The starting design is a nanobody (VHH) of 117 residues, modelled against the head-to-tail stopper protein of an unclassified Rhizobacter.

Target: MLDNIFTRKLAVLYARVGRDAQFTPAGGDAQPVRVLLDEPGSTGLDGMQARAEPTIRMQSADAPNGVHRGDRFTVAGKTWAAREAGVPVLDGTELQVELKAVQT

Starting design: QVQLVESGGGLVQPGGSLRLSCAASRSVFGNNNMGWYRQAPGKERESVASHTPSGSLLYADSVKGRFTISRDNAKNTVYLQMNSLKPEDTAVYYCTTYDGSRGERSWGQGTQVTVSS

This is the structural model for those sequences.
Amino acid sequence: MLDNIFTRKLAVLYARVGRDAQFTPAGGDAQPVRVLLDEPGSTGLDGMQARAEPTIRMQSADAPNGVHRGDRFTVAGKTWAAREAGVPVLDGTELQVELKAVQT
Amino acid sequence: QVQLVESGGGLVQPGGSLRLSCAASRSVFGNNNMGWYRQAPGKERESVASHTPSGSLLYADSVKGRFTISRDNAKNTVYLQMNSLKPEDTAVYYCTTYDGSRGERSWGQGTQVTVSS
């Protein structure tokens, strides 16, 4: 019962507030995935100018080999690289990935 | 190696509907991304709809609200329900699977969909 409730809430969250993306592991094909993108806000006038890099969450089933440093994500036409390996969260049902901009 | 067989294509009038089927030769729904691509003459093959292992559904913007991907796990079959068809939907439609664990993609033979008056 609790697993069904959490699974339903997770599916609703990704459907409602998720973004379409492509996940491209190094040496692999791009795969369509749905992600939760968390872009930190811009710095305010009273703070140090620091631009935090975005993070994403994705459902672990969609990355069966996990996410490794340097793997690519394309979201809204912009491409990012995983800064580090994806970290299991939410009891292993999701991966959290810190991103960095891909140099042009 | 997975064999994929499409069916359900044909000629239909604008505004009409078709349902494509893709039968897989073995179970593929665990870790596989399942999907439909299409290719019109002179154009690149493009993704139309995808069903991810987690159950996420993704659609090309041009078909959102008109096309629905679904599957029947017991029959190892994926479907594409196409409603409100337009001449621009004319293409060969391909079923595909991608095994993310192995980095392996399989394609069906394609089925022609023609939307014309």

Residues are numbered sequentially along each chain, not by an antibody scheme. The binder's CDR2 lies across the target's strand residues D20, P32, V33 and R34 and reaches Q59 and the helical A61 and D62. CDR3 meets Q31 and the loop residues D29 and N65. From CDR1, N33 hydrogen bonds to the target's P32 backbone, while the framework's K64 forms a salt bridge with the target's D20.

All structures and effects described here are computed, with the modelled interface as the basis for comparison, and none is measured. Each design is built from the template, the best design up to that point, and compared with it.

## Design 1: positions 54 and 58

The first replacements are S to A at position 54 and L to R at position 58, both in CDR2. The serine hydrogen bonds to the target's Q59 and D62, and the leucine rests against D20, P32 and V33. Predicted affinity is far lower, and no reliable pose emerges. Alanine lacks the hydroxyl and arginine brings charge to a partly nonpolar patch, so either could be responsible. The starting design remains the template.

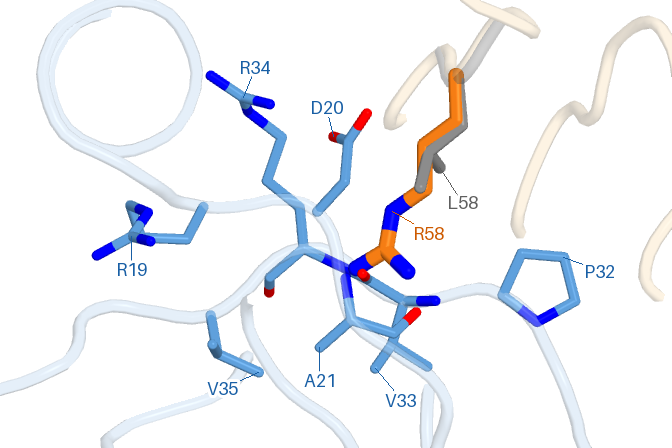
L to R at position 58 near the target's D20, P32, V33 and R34, overlaid on the template's pose, with the old side chain gray, the new one orange and target residues blue. Here and below, any dashes link polar atoms that lie close in one sampled model; a bond that most other predictions lack is treated as absent in the text.

## Design 2: positions 54 and 101

This design combines S to Y at position 54, the partner of the target's Q59 and D62, with S to A at position 101, whose backbone bonds to the target's N65. The predicted effect is strongly negative, and the binder cannot be placed with confidence. Alanine can still make a backbone bond, so suspicion falls on tyrosine, whose hydroxyl lies much farther out than serine's.

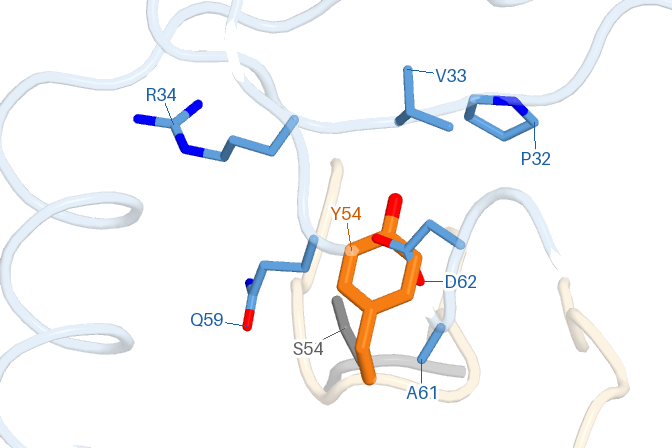
S to Y at position 54, overlaid on the template's pose beside the target's R34, Q59, A61 and D62.

## Design 3: positions 50 and 54

The replacements are S to E at position 50, which touches the target's P32, and S to G at position 54, beside Q59 and D62. The design ranks far worse and has no dependable pose. Glycine gives up the side-chain hydrogen bonds, and glutamate may be too long and charged to sit against proline.

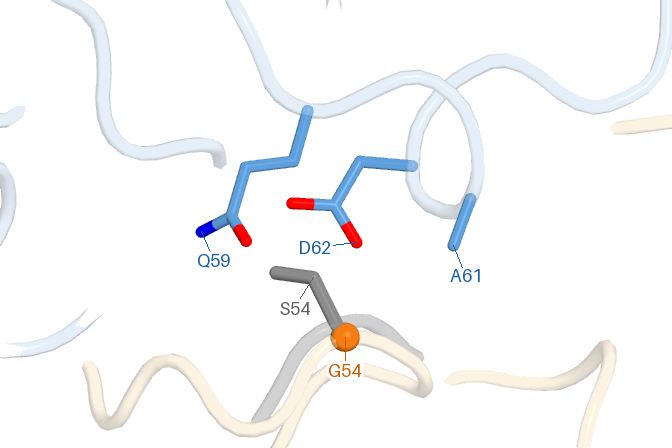
S to G at position 54, overlaid on the template's pose with the target's Q59, A61 and D62.

## Design 4: positions 98 and 101

CDR3 receives Y to R at position 98 and S to F at position 101. The tyrosine lies against the target's D29 and Q31 and bonds to the D29 backbone, while the serine's backbone bonds to N65. The result is a predicted loss.

R98 keeps the bond to D29 and adds one to Q31, and F101 settles among the target's F23, Q31, V33, M58, D62 and A63. These contacts apparently fail to offset the disappearance of the tyrosine's packing, the N65 bond and the salt bridge between the binder's R105 and D29. Neither replacement is kept.

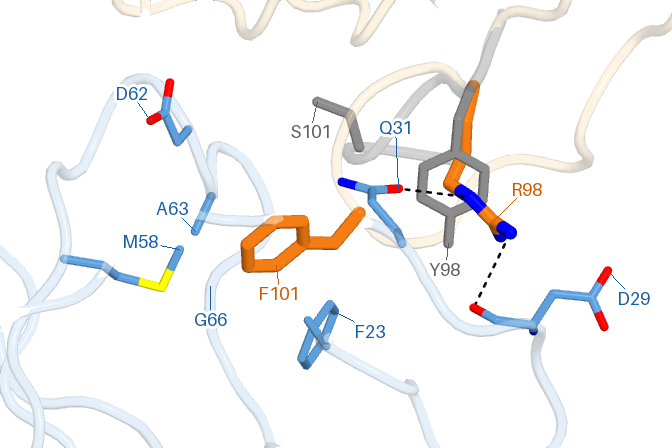
S to F at position 101 and Y to R at position 98 near the target's F23, D29, Q31 and D62, with the template overlaid on the new pose.

## Design 5: positions 54 and 58

Here S to N at position 54 accompanies L to V at position 58, altering the residues that meet the target's Q59 and D62 and its D20, P32 and V33. The pair is predicted to be very harmful. The binder adopts another pose, in which N54 bonds to the backbones of P32 and D62 but misses Q59, and V58 reaches only P32. Retaining polar and nonpolar character seems insufficient when side-chain lengths change.

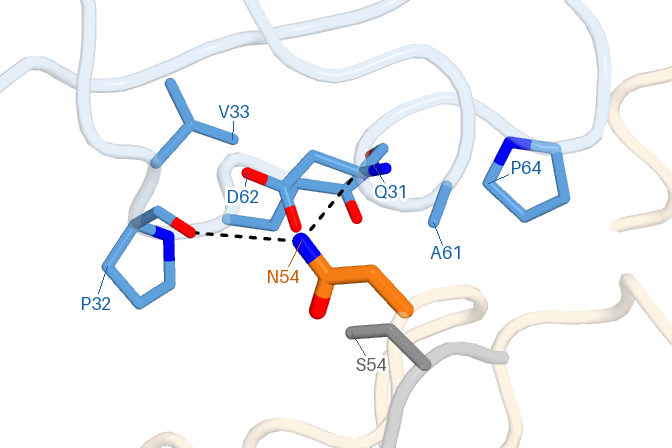
S to N at position 54 near the target's P32, A61 and D62, with the template overlaid on the new pose.

## Design 6: positions 53 and 101

P to G at position 53 replaces a ring that touches the target's A61, and S to E at position 101 alters the residue bonded to N65. A large predicted loss follows, with the pose left uncertain. Glycine may loosen CDR2, and glutamate adds negative charge near a site that already carries acidic residues.

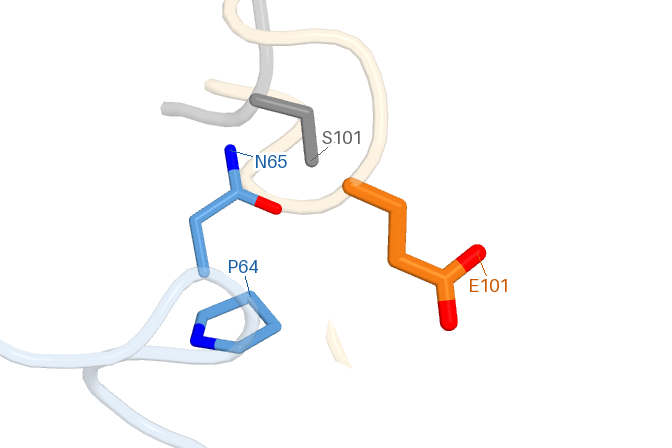
S to E at position 101, with the target's P64 and N65.

## Design 7: positions 50 and 98

The replacements are S to R at position 50, against the target's P32, and Y to D at position 98, against D29 and Q31. Predicted affinity falls steeply, and no trustworthy complex is obtained. Arginine may crowd P32, while aspartate removes the ring and could repel D29.

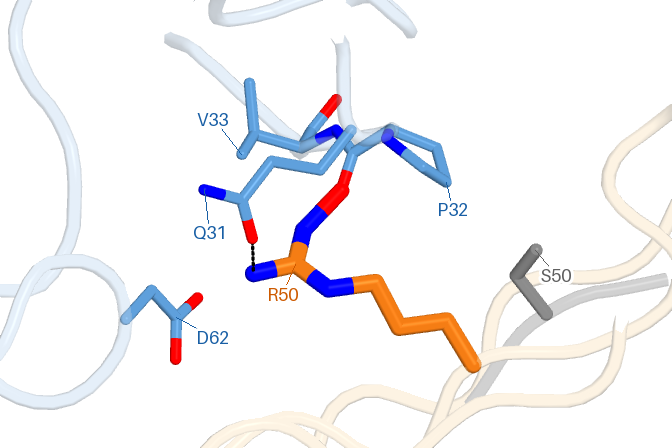
S to R at position 50, beside the target's Q31, P32, V33 and D62.

## Design 8: positions 54 and 58

S to N at position 54 returns at the target's Q59 and D62, now with L to G at position 58, over D20, P32 and V33. This design ranks far below the template, without a settled pose. Glycine offers the strand no side chain, which probably compounds any mismatch from the longer asparagine.

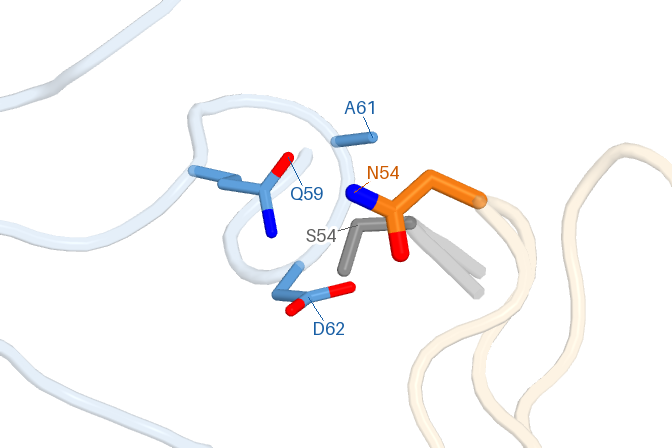
S to N at position 54, overlaid on the template's pose near the target's Q59, A61 and D62.

## Design 9: positions 33 and 54

N to V at position 33 changes the CDR1 residue bonded to the target's P32 backbone, and S to Y at position 54 again changes the partner of Q59 and D62. The predicted effect is severely negative, and the binder's placement is unresolved. Valine's side chain cannot hydrogen bond and tyrosine is bulky, so two polar anchors may be lost together.

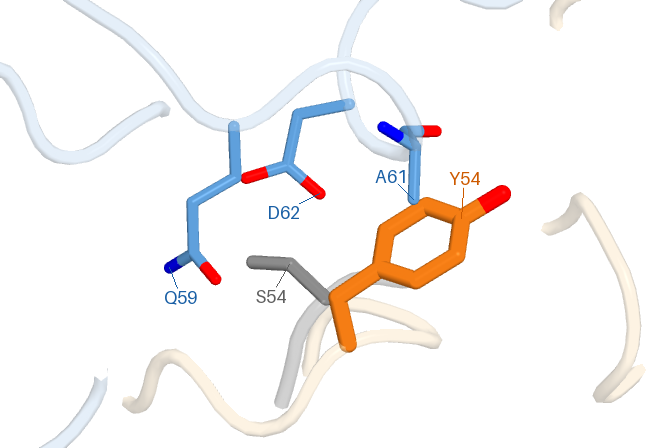
S to Y at position 54, overlaid on the template's pose with the target's Q59, A61 and D62.

## Design 10: positions 58 and 59

L to G at position 58 is paired with Y to T at position 59. The leucine covers the target's D20, P32 and V33, whereas the tyrosine only grazes D20. Predicted affinity is much lower, with no convincing pose. S54 is intact here, so disturbing this end of CDR2 appears sufficient, most plausibly through the missing leucine.

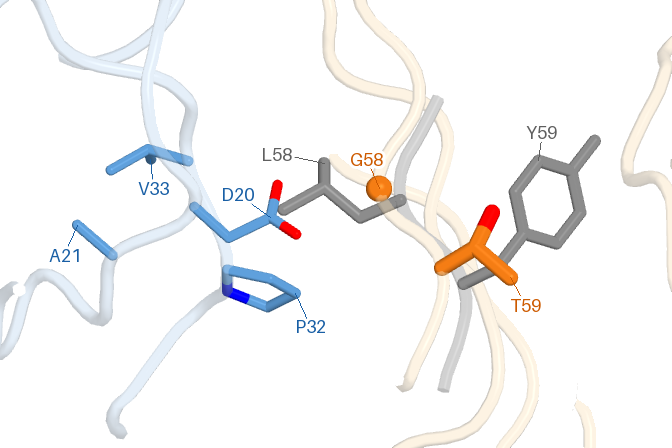
L to G at position 58 and Y to T at position 59, near the target's D20, A21, P32 and V33.

## Design 11: positions 56 and 59

The replacements are S to T at position 56, which touches the target's R34, and Y to G at position 59, at the fringe of D20. Together they are predicted to be highly harmful. The binder docks differently, and neither new residue holds a stable contact. Such light original contacts do not explain the size of the loss, although the tyrosine may support the shape of CDR2.

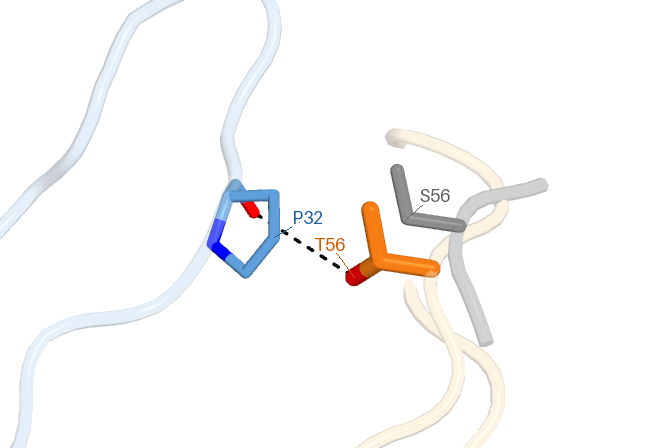
S to T at position 56 with the target's P32, the template being overlaid on the new pose.

## Design 12: positions 50 and 98

S to A at position 50, next to the target's P32, comes with Y to S at position 98, next to D29 and Q31. The design ranks much worse and yields no credible pose. The first change is modest, so the likelier cause is that serine matches neither the reach nor the flat surface of tyrosine.

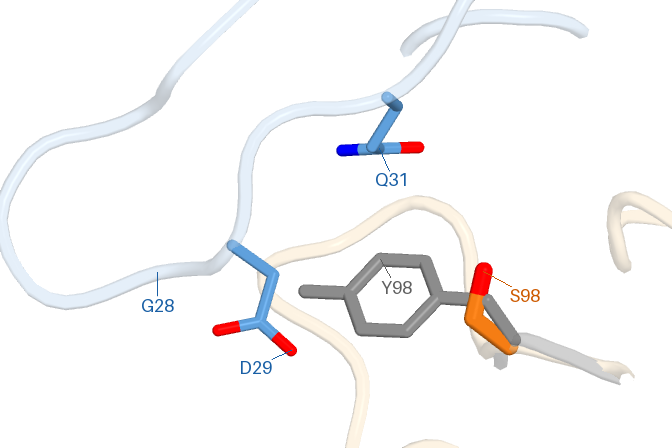
Y to S at position 98, overlaid on the template's pose beside the target's G28, D29 and Q31.

## Design 13: positions 33 and 98

This design has N to D at position 33 and Y to L at position 98. The original side chains bond to the target's backbone at P32 and D29, respectively. The predicted loss is large, and the binding mode is undetermined. Neither new side chain normally donates a hydrogen bond, which may leave backbone carbonyls without partners. The template is still the starting design.

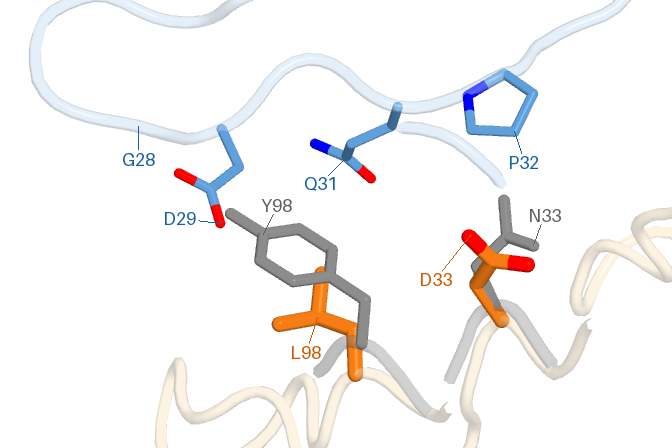
Y to L at position 98 and N to D at position 33, overlaid on the template's pose near the target's D29, Q31 and P32.

## Design 14: positions 100 and 105

CDR3 receives G to W at position 100 and R to H at position 105. The glycine only brushes the target's Q31, P64 and N65, and the arginine forms a salt bridge with D29. Predicted affinity is higher.

W100 nestles among the target's F23, Q31, D62, A63, P64 and N65, and its backbone takes over the N65 bond from the binder's S101. H105 hydrogen bonds to D29 through both side chain and backbone. The binder also gains bonds from G103 to the D29 backbone and from N33 to Q31. The indole plausibly fills space that glycine leaves empty, but the two contributions cannot be separated. Both replacements enter the template.

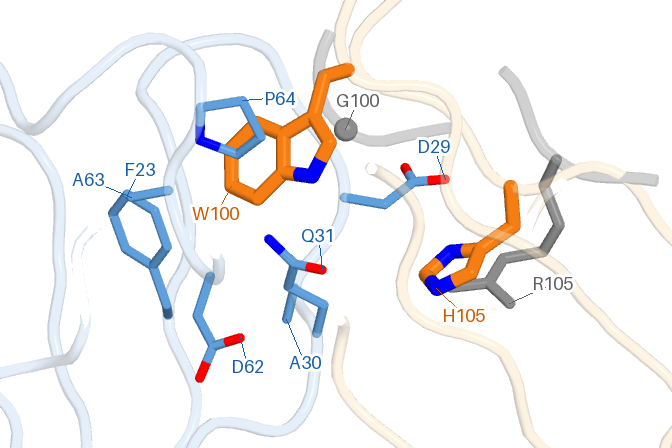
G to W at position 100 and R to H at position 105, with the target's F23, D29, Q31, D62, A63 and P64.

## Design 15: positions 100 and 104

W to L at position 100 alters the side chain lodged between the target's F23 and P64, and E to H at position 104 alters one that scarcely meets D29. The pair is predicted to be harmless, ranking about level with the template.

L100 touches Q31, D62 and P64, H104 makes no lasting contact, and S101 recovers its N65 bond, while G103 and H105 lose their backbone bonds to D29. A smaller hydrophobic residue may suffice, or removing an acid near D29 may compensate. The template keeps W100 and E104.

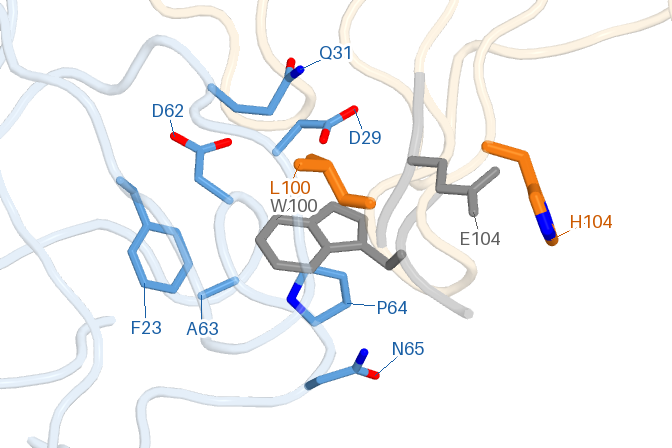
W to L at position 100 and E to H at position 104, near the target's F23, D29, Q31, D62 and P64.

## Design 16: positions 58 and 103

The replacements are L to I at position 58, over the target's D20, P32 and V33, and G to P at position 103, whose backbone bonds to that of D29. The outcome is a predicted gain.

I58 preserves the leucine's contacts and extends to R34. P103 keeps the D29 bond and lays its ring against P25 and G28. Isoleucine retains a nonpolar bulk that valine, glycine and arginine do not match, and proline may also stiffen CDR3, though neither is tested alone. This design becomes the template.

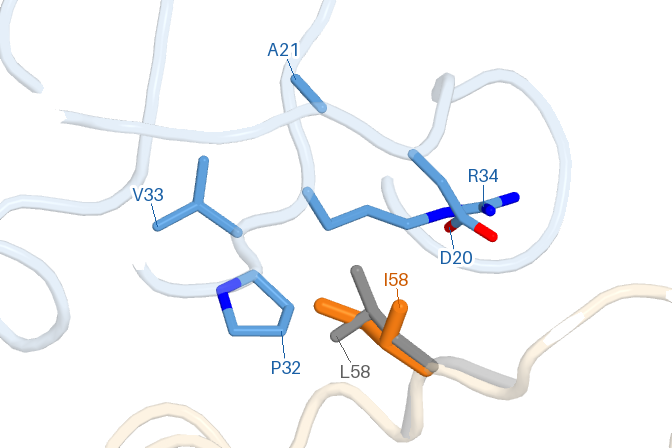
L to I at position 58, against the target's D20, P32, V33 and R34.

## Design 17: positions 30 and 98

G to M at position 30 changes a CDR1 residue with no persistent target contact, and Y to H at position 98 changes the ring against the target's D29 and Q31. The predicted effect is sharply negative.

M30 gains no stable contact, and H98 touches Q31 but loses D29. The pose shifts, separating I58 from the target's R34 and W100 from A63. Histidine is probably too short to reach the D29 backbone, although methionine could also distort CDR1. Both are discarded.

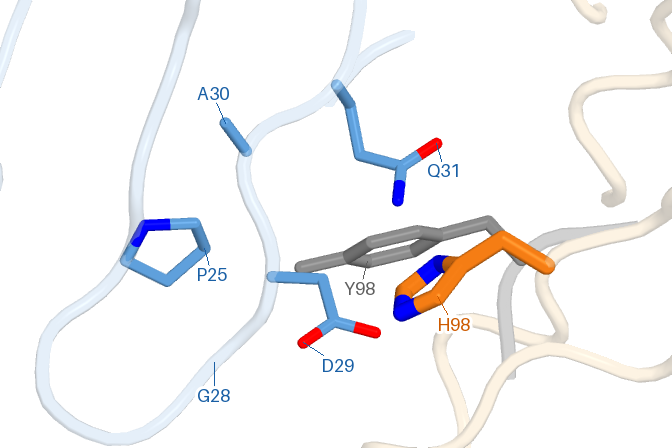
Y to H at position 98, beside the target's P25, G28, D29 and Q31.

## Design 18: positions 98 and 105

Y to I at position 98 and H to N at position 105 replace two residues that hydrogen bond to the target's D29. Predicted affinity is far lower. I98 touches only Q31, N105 meets D29 without bonding to it, and P103 comes away from P25 and G28. CDR3 appears to need these bonds to hold the target's loop close, and the template is unchanged.

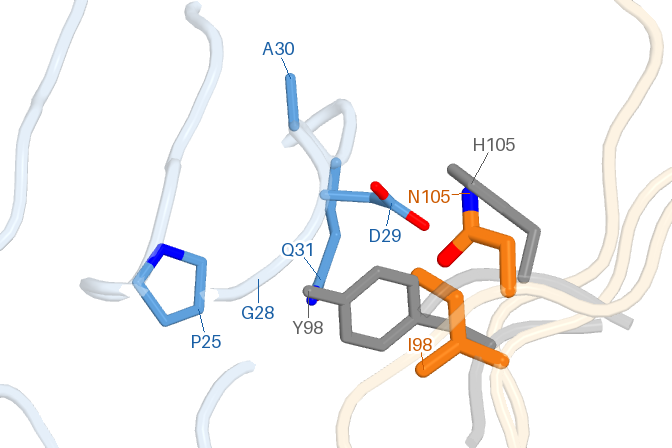
Y to I at position 98 and H to N at position 105, with the target's P25, G28, D29 and Q31.

## Design 19: positions 52 and 54

T to S at position 52 and S to N at position 54 alter two residues bonded to the target's D62, the second also to Q59. The design ranks far worse, and its pose cannot be established. Although both side chains remain polar, the lost methyl group and the longer amide probably upset a closely fitted network. Neither is retained.

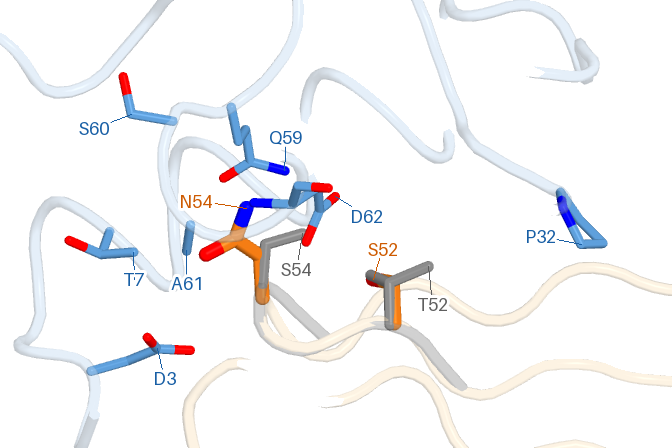
S to N at position 54 and T to S at position 52, overlaid on the template's pose near the target's Q59, A61 and D62.

## What the target favors

The best design overall is design 16, whose predicted affinity is far higher than that of the starting design and whose interface is modelled with confidence. It carries L to I at position 58, G to W at position 100, G to P at position 103 and R to H at position 105.

Final design: QVQLVESGGGLVQPGGSLRLSCAASRSVFGNNNMGWYRQAPGKERESVASHTPSGSLIYADSVKGRFTISRDNAKNTVYLQMNSLKPEDTAVYYCTTYDWSRPEHSWGQGTQVTVSS

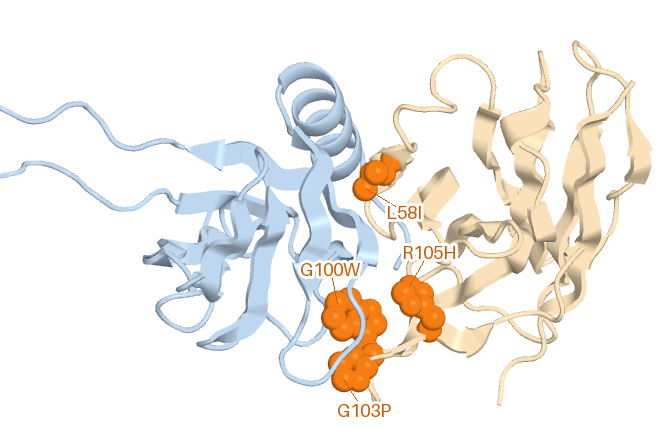
The final complex, with the target pale blue, the binder pale orange and the side chains that differ from the start as orange spheres.

Because replacements always come in pairs, preferences at single positions are inferences. In CDR2, the predictions favor small hydroxyl side chains at 52 and 54 for the target's D62, with S54 also serving Q59. They favor P53 against A61, a small residue at 50 against P32, and isoleucine or leucine at 58 across the strand from P32 to R34. The binder's N33 supplies hydrogen bonds to Q31 and P32, and its K64 pairs with D20.

In CDR3, they favor tyrosine at 98, which both lies against the target and reaches its D29 backbone. Position 100 suits a substantial hydrophobic side chain near Q31 and P64, with tryptophan retained and leucine apparently tolerated. P103 and H105 complete the hold on the loop from P25 to D29.

The predictions disfavor replacing S54 or Y98, since every design that does so ranks worse. They also argue against shrinking or charging position 58, placing a long charged residue at 50, and treating the lightly contacting Y59 as dispensable. The predicted gains come from preserving the hydrogen bonds of CDR2 and Y98 while adding nonpolar contact around them.